# Shaping a minibinder against a GNAT family acetyltransferase

The target is an acetyltransferase (GNAT) family protein from Hyphomicrobiales, possibly a single domain of it: MSADITIRKAEADHAREVEACARAAYEKFVPLIGREPAPMVADFARQIARGIVEIAVDPAGRVAGFMVRYPRGAHLHIENLAIHPAFQGQGLGTRLLRRAEDTARELGLTTLELYTNAKMSEALAFYPARGFVEIDRRWEAGFDRVYFRKDLPDRTS

The starting design is an 89-residue minibinder: MSEEELVEKYERALREYYERNRGKVKDLSSILALVFELIEKILEENDDEAIRWILMIAASRFLRRYARENGVSREELQKLLVAVFEYLN

Modelled complex:
Amino acid sequence: MSADITIRKAEADHAREVEACARAAYEKFVPLIGREPAPMVADFARQIARGIVEIAVDPAGRVAGFMVRYPRGAHLHIENLAIHPAFQGQGLGTRLLRRAEDTARELGLTTLELYTNAKMSEALAFYPARGFVEIDRRWEAGFDRVYFRKDLPDRTS
Amino acid sequence: MSEEELVEKYERALREYYERNRGKVKDLSSILALVFELIEKILEENDDEAIRWILMIAASRFLRRYARENGVSREELQKLLVAVFEYLN
């Protein structure tokens, strides 16, 4: 199943399905957080227009997952990584992260960084298993945030 | 035109602009100013927000080559890239 899924740049006609994927992936956290998390309700059409969204699509054209990422300071910031519940358990999150590493290298960046809500326990396990280290925890904007960083090996210096 | 073709187009444009204006380049500040000058011209002629992402990649390729050719350190190159990315974000 995941071997049939391709990762590509999102285009304008994917905006509604990216939104649906985000809602499906994040809705379980609404009771835990007490509101819709920011990554659930982002302006996906605008993010797609900016060129900062990649999608995982199956042969039928369904959006199985997506990532929002862009440079911030000296690192590639991962703003959002979501896998539709129907497609979870197939390694798609890992595949999207590998694409983010390629993107960072293409931009000349050597570090990936992100933060997530401390109540998103799946994320707190997911990122360390993939070589990220926790670098900070902060109370910010009404959230208890956990910061992760992964340094990429230098291949072209 | 594909994304890669646009990146190559703008990387070439940066290289050509630099070659025509080499005499103005004396330090990190002046190479950055030159990159921003061409970026501004391109943005003035393009309404598509995706051009900013393309320009990030193109400018990065140009500056990394510039750094190799002119002995710019890794730390100095990082400052240039951060400045360009902050400008384009």

The site spans the target's helical stretches around Ala49 and Glu106, a strand carrying Pro71, and neighbouring loops. The binder meets it mainly through helices 3 and 4. All structures and binding effects here are computed, not measured.

Each step makes one change to the template, meaning the best binder design so far.

## Helices 3 and 4 along the target's strand and loops

Step 1. Binder Met56, in helix 3, rests against target Pro71. Does changing methionine 56 to lysine impair binding?

Result: Yes, predicted binding is severely impaired, and no reliable pose emerges. A charged group is probably a poor partner for the nonpolar proline ring.

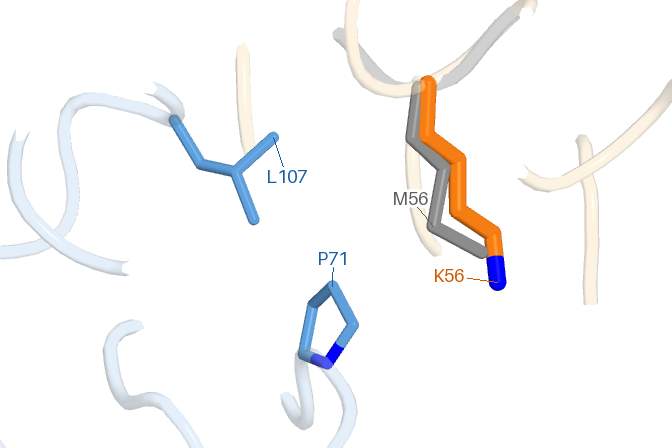
Methionine 56 to lysine near target Pro71 and Leu107, with the old side chain gray, the new one orange and target residues blue. These views use one predicted model apiece and draw its polar contacts as dashes; some don't hold up in repeat predictions, and the text doesn't count them.

Step 2. Binder Leu81, in helix 4, lies against target Gly108. What happens to binding on changing leucine 81 to isoleucine?

Result: It is predicted to fall sharply. Ile81 touches target Leu109 instead. Contacts shift in helix 3 too, where binder Trp53 leaves target Arg69 and Tyr70 for Gly51. Branching nearer the backbone may alter how the binder sits.

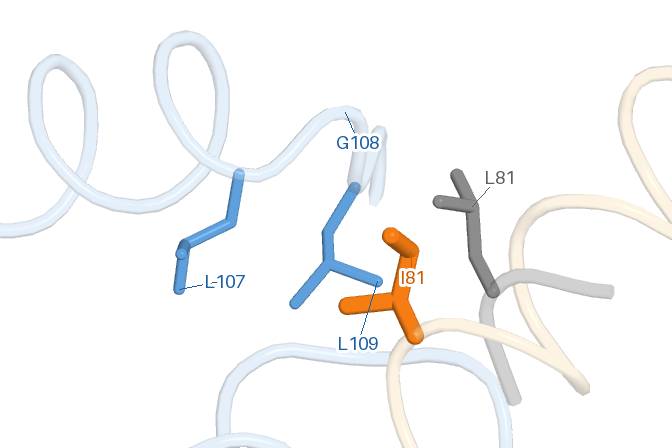
Leucine 81 to isoleucine, with target Leu107, Gly108 and Leu109.

Step 3. Binder Gln78, in helix 4, touches target Ala74. Does changing glutamine 78 to leucine give a stronger binder than the template, or a weaker one?

Result: A much weaker one is predicted, with its placement uncertain. This loop contact may suit a polar amide better than a branched hydrocarbon.

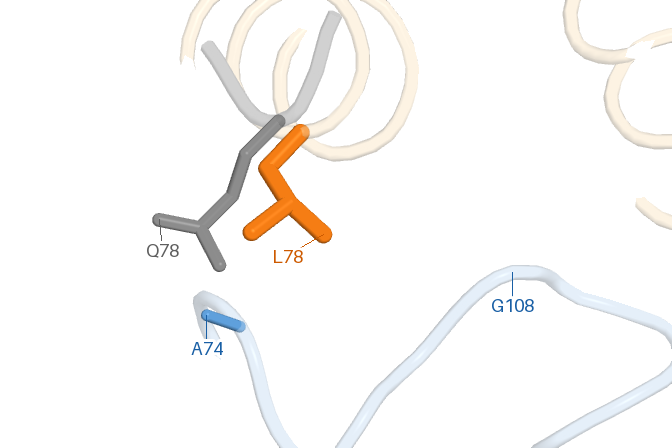
Glutamine 78 to leucine, with target Ala74 and Gly108.

Step 4. Binder Glu86, in helix 4, has no lasting contact with the target. Would you expect changing glutamate 86 to methionine to loosen the binder's hold?

Result: Yes, the modelled hold loosens greatly, leaving no dependable pose. Direct contacts do not explain this.

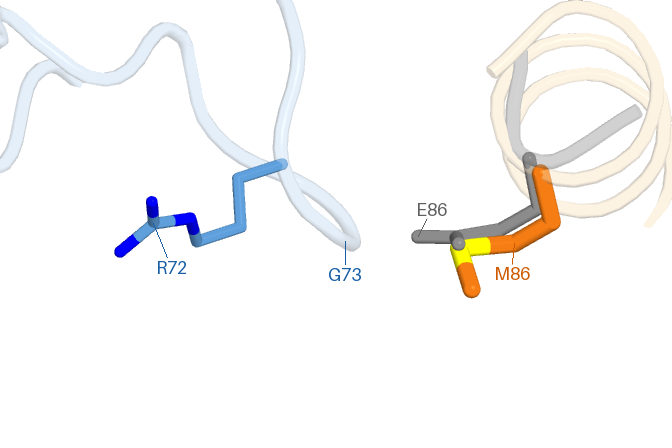
Glutamate 86 to methionine, overlaid on the template's pose near target Arg72 and Gly73.

Step 5. Binder Val82, in helix 4, sits against target Gly73 and Ala74. Is the valine 82 to leucine variant worse at binding than the template?

Result: Yes, it is predicted to be far worse, and cannot be placed with confidence. The longer side chain may crowd the target's loop.

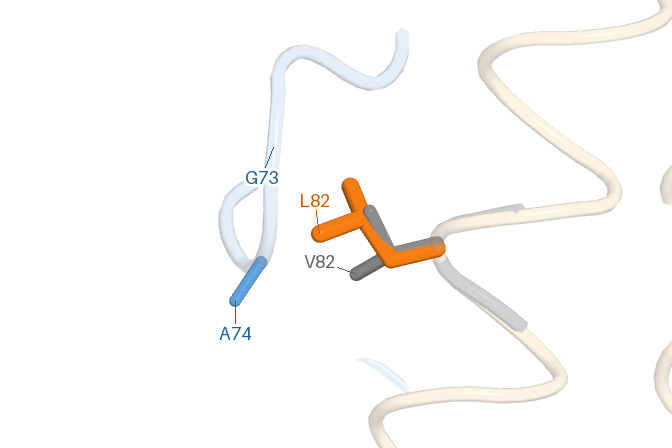
Valine 82 to leucine, overlaid on the template's pose beside target Gly73 and Ala74.

## Around target Glu106 and Gly108

Step 6. Binder Arg61, in helix 3, forms a salt bridge with target Glu106. Does changing arginine 61 to tyrosine impair binding?

Result: Yes, computed binding suffers badly, and the arrangement of the complex becomes uncertain. A likely cause is that neutral tyrosine cannot replace the charge pairing.

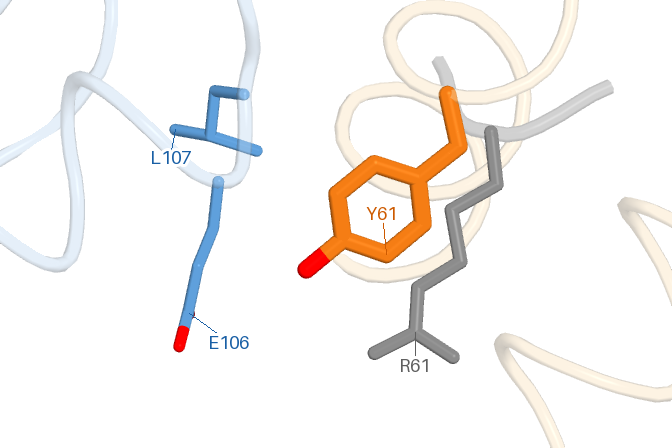
Arginine 61 to tyrosine, with target Glu106 and Leu107.

Step 7. The template's Leu81 covers target Gly108. What happens to binding on changing leucine 81 to lysine?

Result: It is expected to drop steeply, and no convincing pose is found. Together with the isoleucine result, this suggests that both leucine's shape and its nonpolar character matter.

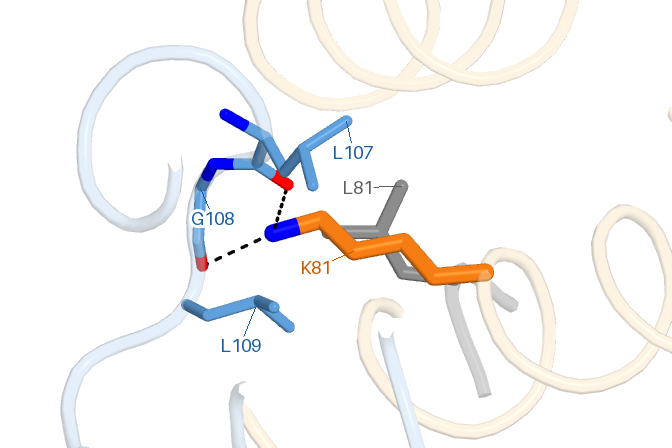
Leucine 81 to lysine, with target Leu107, Gly108 and Leu109.

Step 8. Binder Ile57, in helix 3, leans on target Glu106. Which better describes the isoleucine 57 to serine variant: stronger than the template, or weaker?

Result: Far weaker in the prediction, with no well-defined pose. Small, polar serine probably offers too little surface to pack against the target's helix.

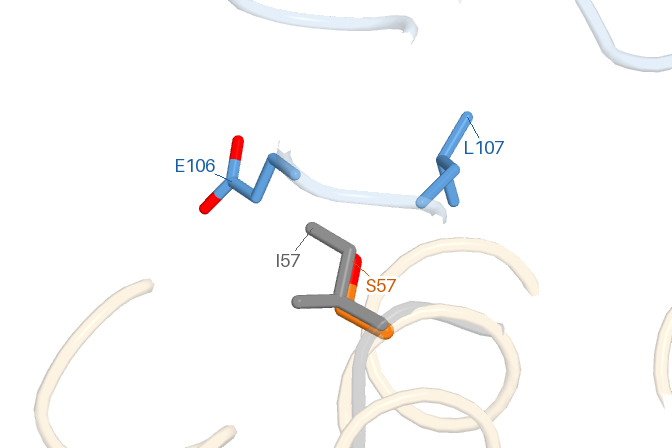
Isoleucine 57 to serine, overlaid on the template's pose by target Glu106 and Leu107.

## The edge at target Lys9 and Ala49

Step 9. Binder Glu3, in helix 1, makes a salt bridge to target Lys9. Would you expect changing glutamate 3 to tyrosine to loosen the hold?

Result: Yes, the predicted hold is much looser, and the binder's position is unresolved. Losing the negative charge opposite the lysine is a plausible reason.

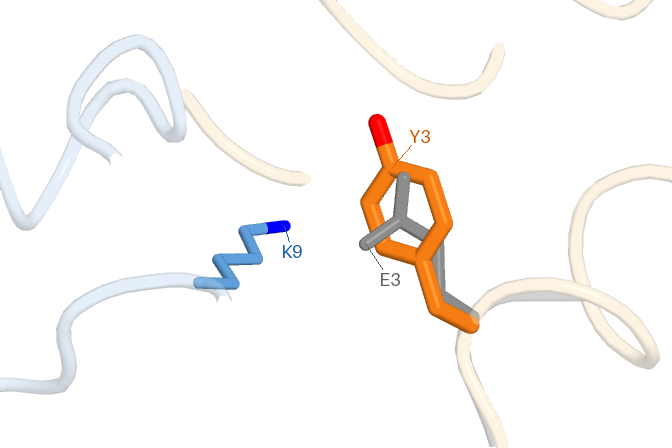
Glutamate 3 to tyrosine, overlaid on the template's pose near target Lys9.

Step 10. Binder Ala50, in helix 3, shares a backbone-to-backbone hydrogen bond with target Ala49. Is the alanine 50 to serine variant worse at binding than the template?

Result: No, it is predicted to be better, and Ser50 is carried forward in the new template. The same backbone bond persists, so the contacts leave the gain unexplained.

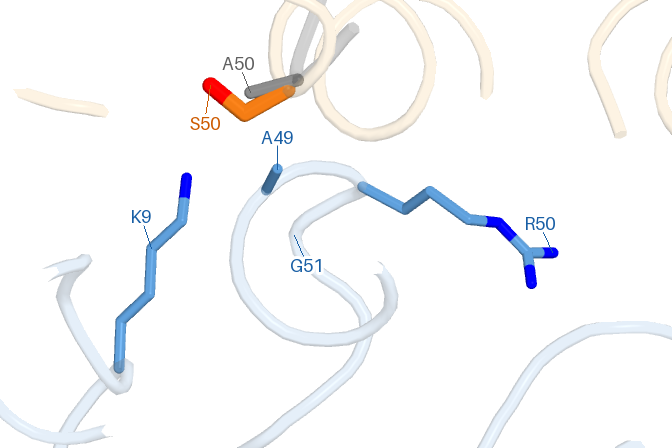
Alanine 50 to serine, with target Lys9, Ala49, Arg50 and Gly51.

## Facing target Pro71, Glu106 and Leu107

Step 11. Binder Met56 still touches target Pro71. With Ser50 in place, does changing methionine 56 to lysine impair binding?

Result: Yes, predicted binding is again heavily impaired. Lys56 does contact the proline here, which suggests that reaching it is not enough and that a nonpolar side chain is preferred.

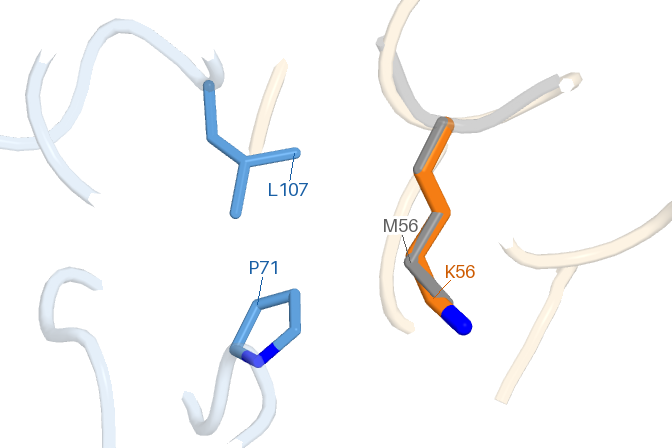
Methionine 56 to lysine, with target Pro71 and Leu107.

Step 12. Binder Ser60, in helix 3, nestles against target Leu107 and hydrogen bonds to its backbone. What happens to binding on changing serine 60 to valine?

Result: Computed binding goes far down. Val60 still touches the leucine but cannot make the hydrogen bond. Binder Arg64 also loses its bond to the backbone of target Glu106 and its contact with Gly108. The small hydroxyl side chain probably helps seat this stretch of helix.

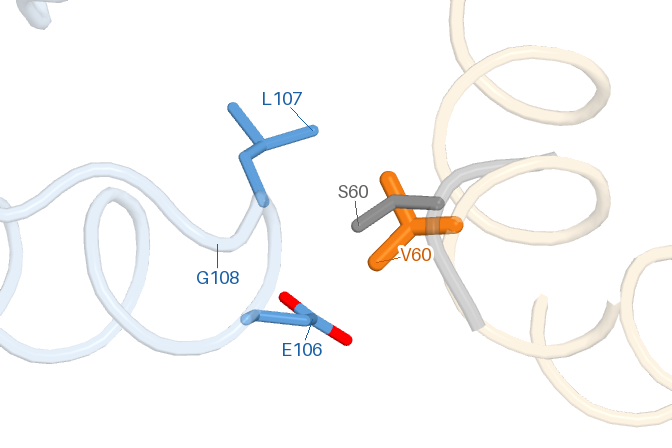
Serine 60 to valine, with target Glu106, Leu107 and Gly108.

Step 13. Binder Glu4, in helix 1, lies near target Glu106, which is also negative. Does changing glutamate 4 to aspartate give a stronger binder or a weaker one?

Result: Neither; predicted binding is about equal, and the template keeps Glu4. The shorter Asp4 has no persistent target contact, so any repulsion it relieves appears minor.

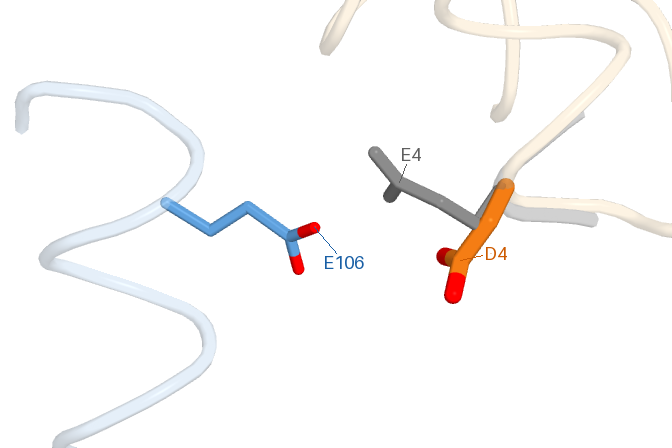
Glutamate 4 to aspartate, with target Glu106.

Step 14. Binder Phe85, in helix 4, presses against target Pro71, Leu107 and Leu109. Would you expect changing phenylalanine 85 to leucine to loosen the hold?

Result: Yes, the modelled hold loosens greatly. Leu85 touches the same residues, but may fill this nonpolar patch less completely than the broad aromatic ring.

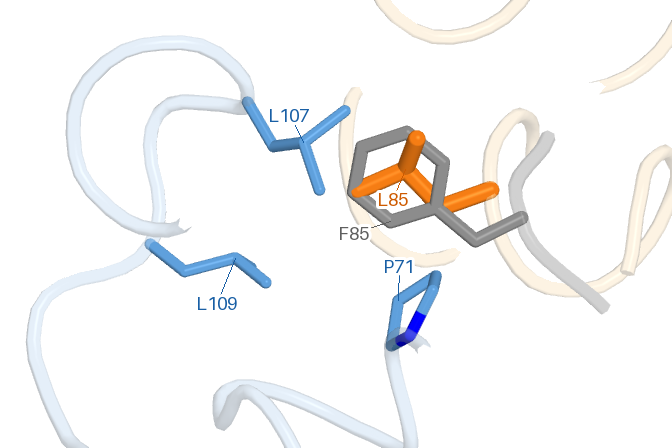
Phenylalanine 85 to leucine, with target Pro71, Leu107 and Leu109.

Step 15. Binder Glu4 remains close to the like charge of target Glu106. Is the glutamate 4 to asparagine variant worse at binding than the template?

Result: No, they are predicted to be comparable, and the template stays. Neutral Asn4 makes no regular target contact, again suggesting that the nearby charges cost little.

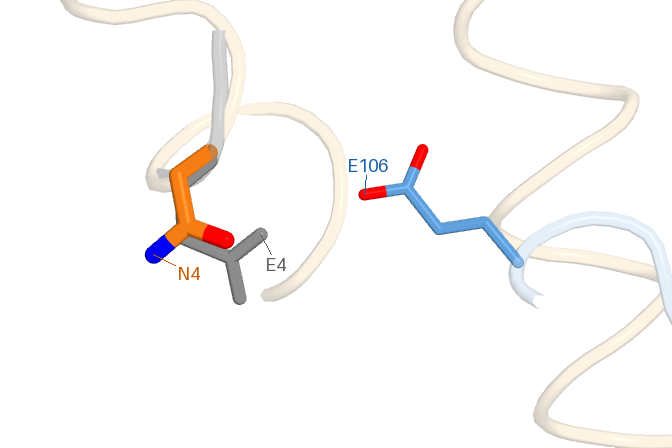
Glutamate 4 to asparagine, with target Glu106.

Step 16. The ring of binder Phe85 spans target Pro71, Leu107 and Leu109. Does changing phenylalanine 85 to methionine impair binding?

Result: Yes, a large loss is predicted. Met85 reaches target Pro71 and Leu107 but misses Leu109. As with leucine, being nonpolar seems insufficient without the ring's size and shape.

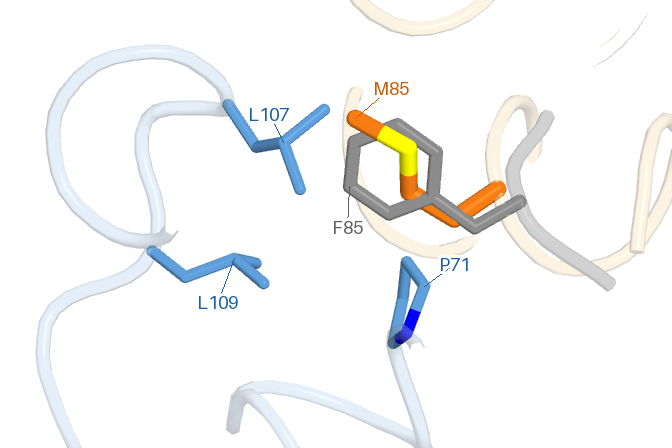
Phenylalanine 85 to methionine, with target Pro71, Leu107 and Leu109.

Step 17. Binder Arg61 pairs its charge with target Glu106. What happens to binding on changing arginine 61 to phenylalanine?

Result: It is predicted to fall a long way. Phe61 lies against the glutamate without a salt bridge. As with tyrosine, a neutral ring seems a poor substitute for the positive side chain.

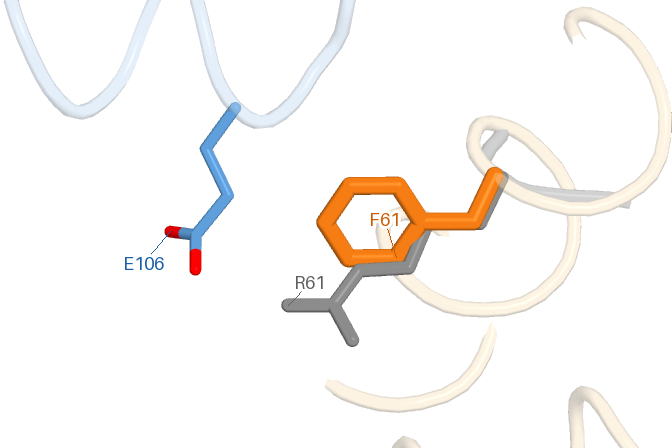
Arginine 61 to phenylalanine, with target Glu106.

Step 18. Binder Ile57 rests on target Glu106. Which better describes the isoleucine 57 to phenylalanine variant: stronger than the template, or weaker?

Result: A stronger binder is predicted, and it becomes the template. Phe57 reaches target Thr103 and Leu107 as well as Glu106. Binder Trp53 gains a hydrogen bond to the backbone of target Gly51, binder Glu49 now touches target Ala49, and binder Glu4 is no longer close to target Glu106. Broader packing along the target's helix is the likely benefit, consistent with the loss on shrinking to serine.

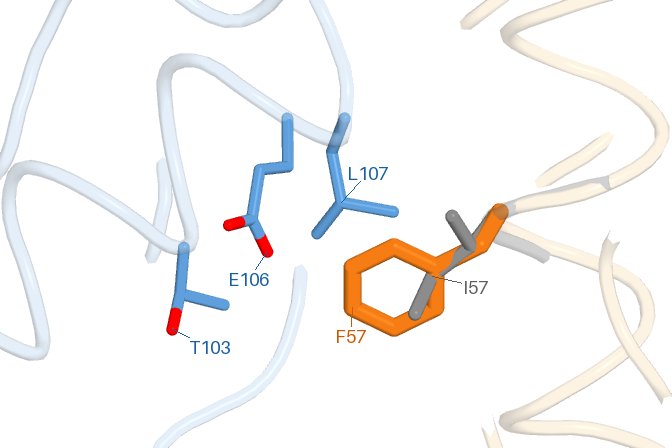
Isoleucine 57 to phenylalanine, with target Thr103, Glu106 and Leu107.

## The whole interface

The best design combines alanine 50 to serine with isoleucine 57 to phenylalanine. It has a confidently modelled interface and is predicted to bind far better than the start.

Its sequence: MSEEELVEKYERALREYYERNRGKVKDLSSILALVFELIEKILEENDDESIRWILMFAASRFLRRYARENGVSREELQKLLVAVFEYLN

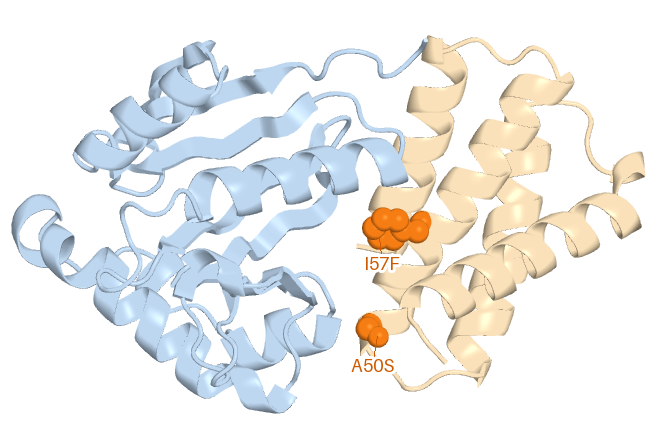
The final complex, with the target pale blue, the binder pale orange, and the changed binder side chains Ser50 and Phe57 as orange spheres.

The predictions favor a closely fitted nonpolar centre: binder Phe57 along target Thr103, Glu106 and Leu107, binder Met56 and Phe85 on target Pro71, and binder Leu81 on target Gly108. Aromatic rings do best among the options tried at binder positions 57 and 85. Binder Trp53 also packs widely, though no step tests it.

Around that centre, they favor serine at binder positions 50 and 60, with polar Gln78 and compact Val82 facing the target's Ala74 loop. They also favor a negative charge at binder position 3, opposite target Lys9, and keeping binder Arg61 and Glu86, although neither shows a steady contact in the final model. Binder position 4 accepts aspartate or asparagine with little effect.

On the binder, the predictions argue against lysine at 56 or 81, smaller side chains at 57 or 85, losing the hydroxyl at 60, and trading the charges at 3 or 61 for aromatic rings. Even similar residues deserve caution, since isoleucine at 81 and leucine at 82 each carry a large predicted cost.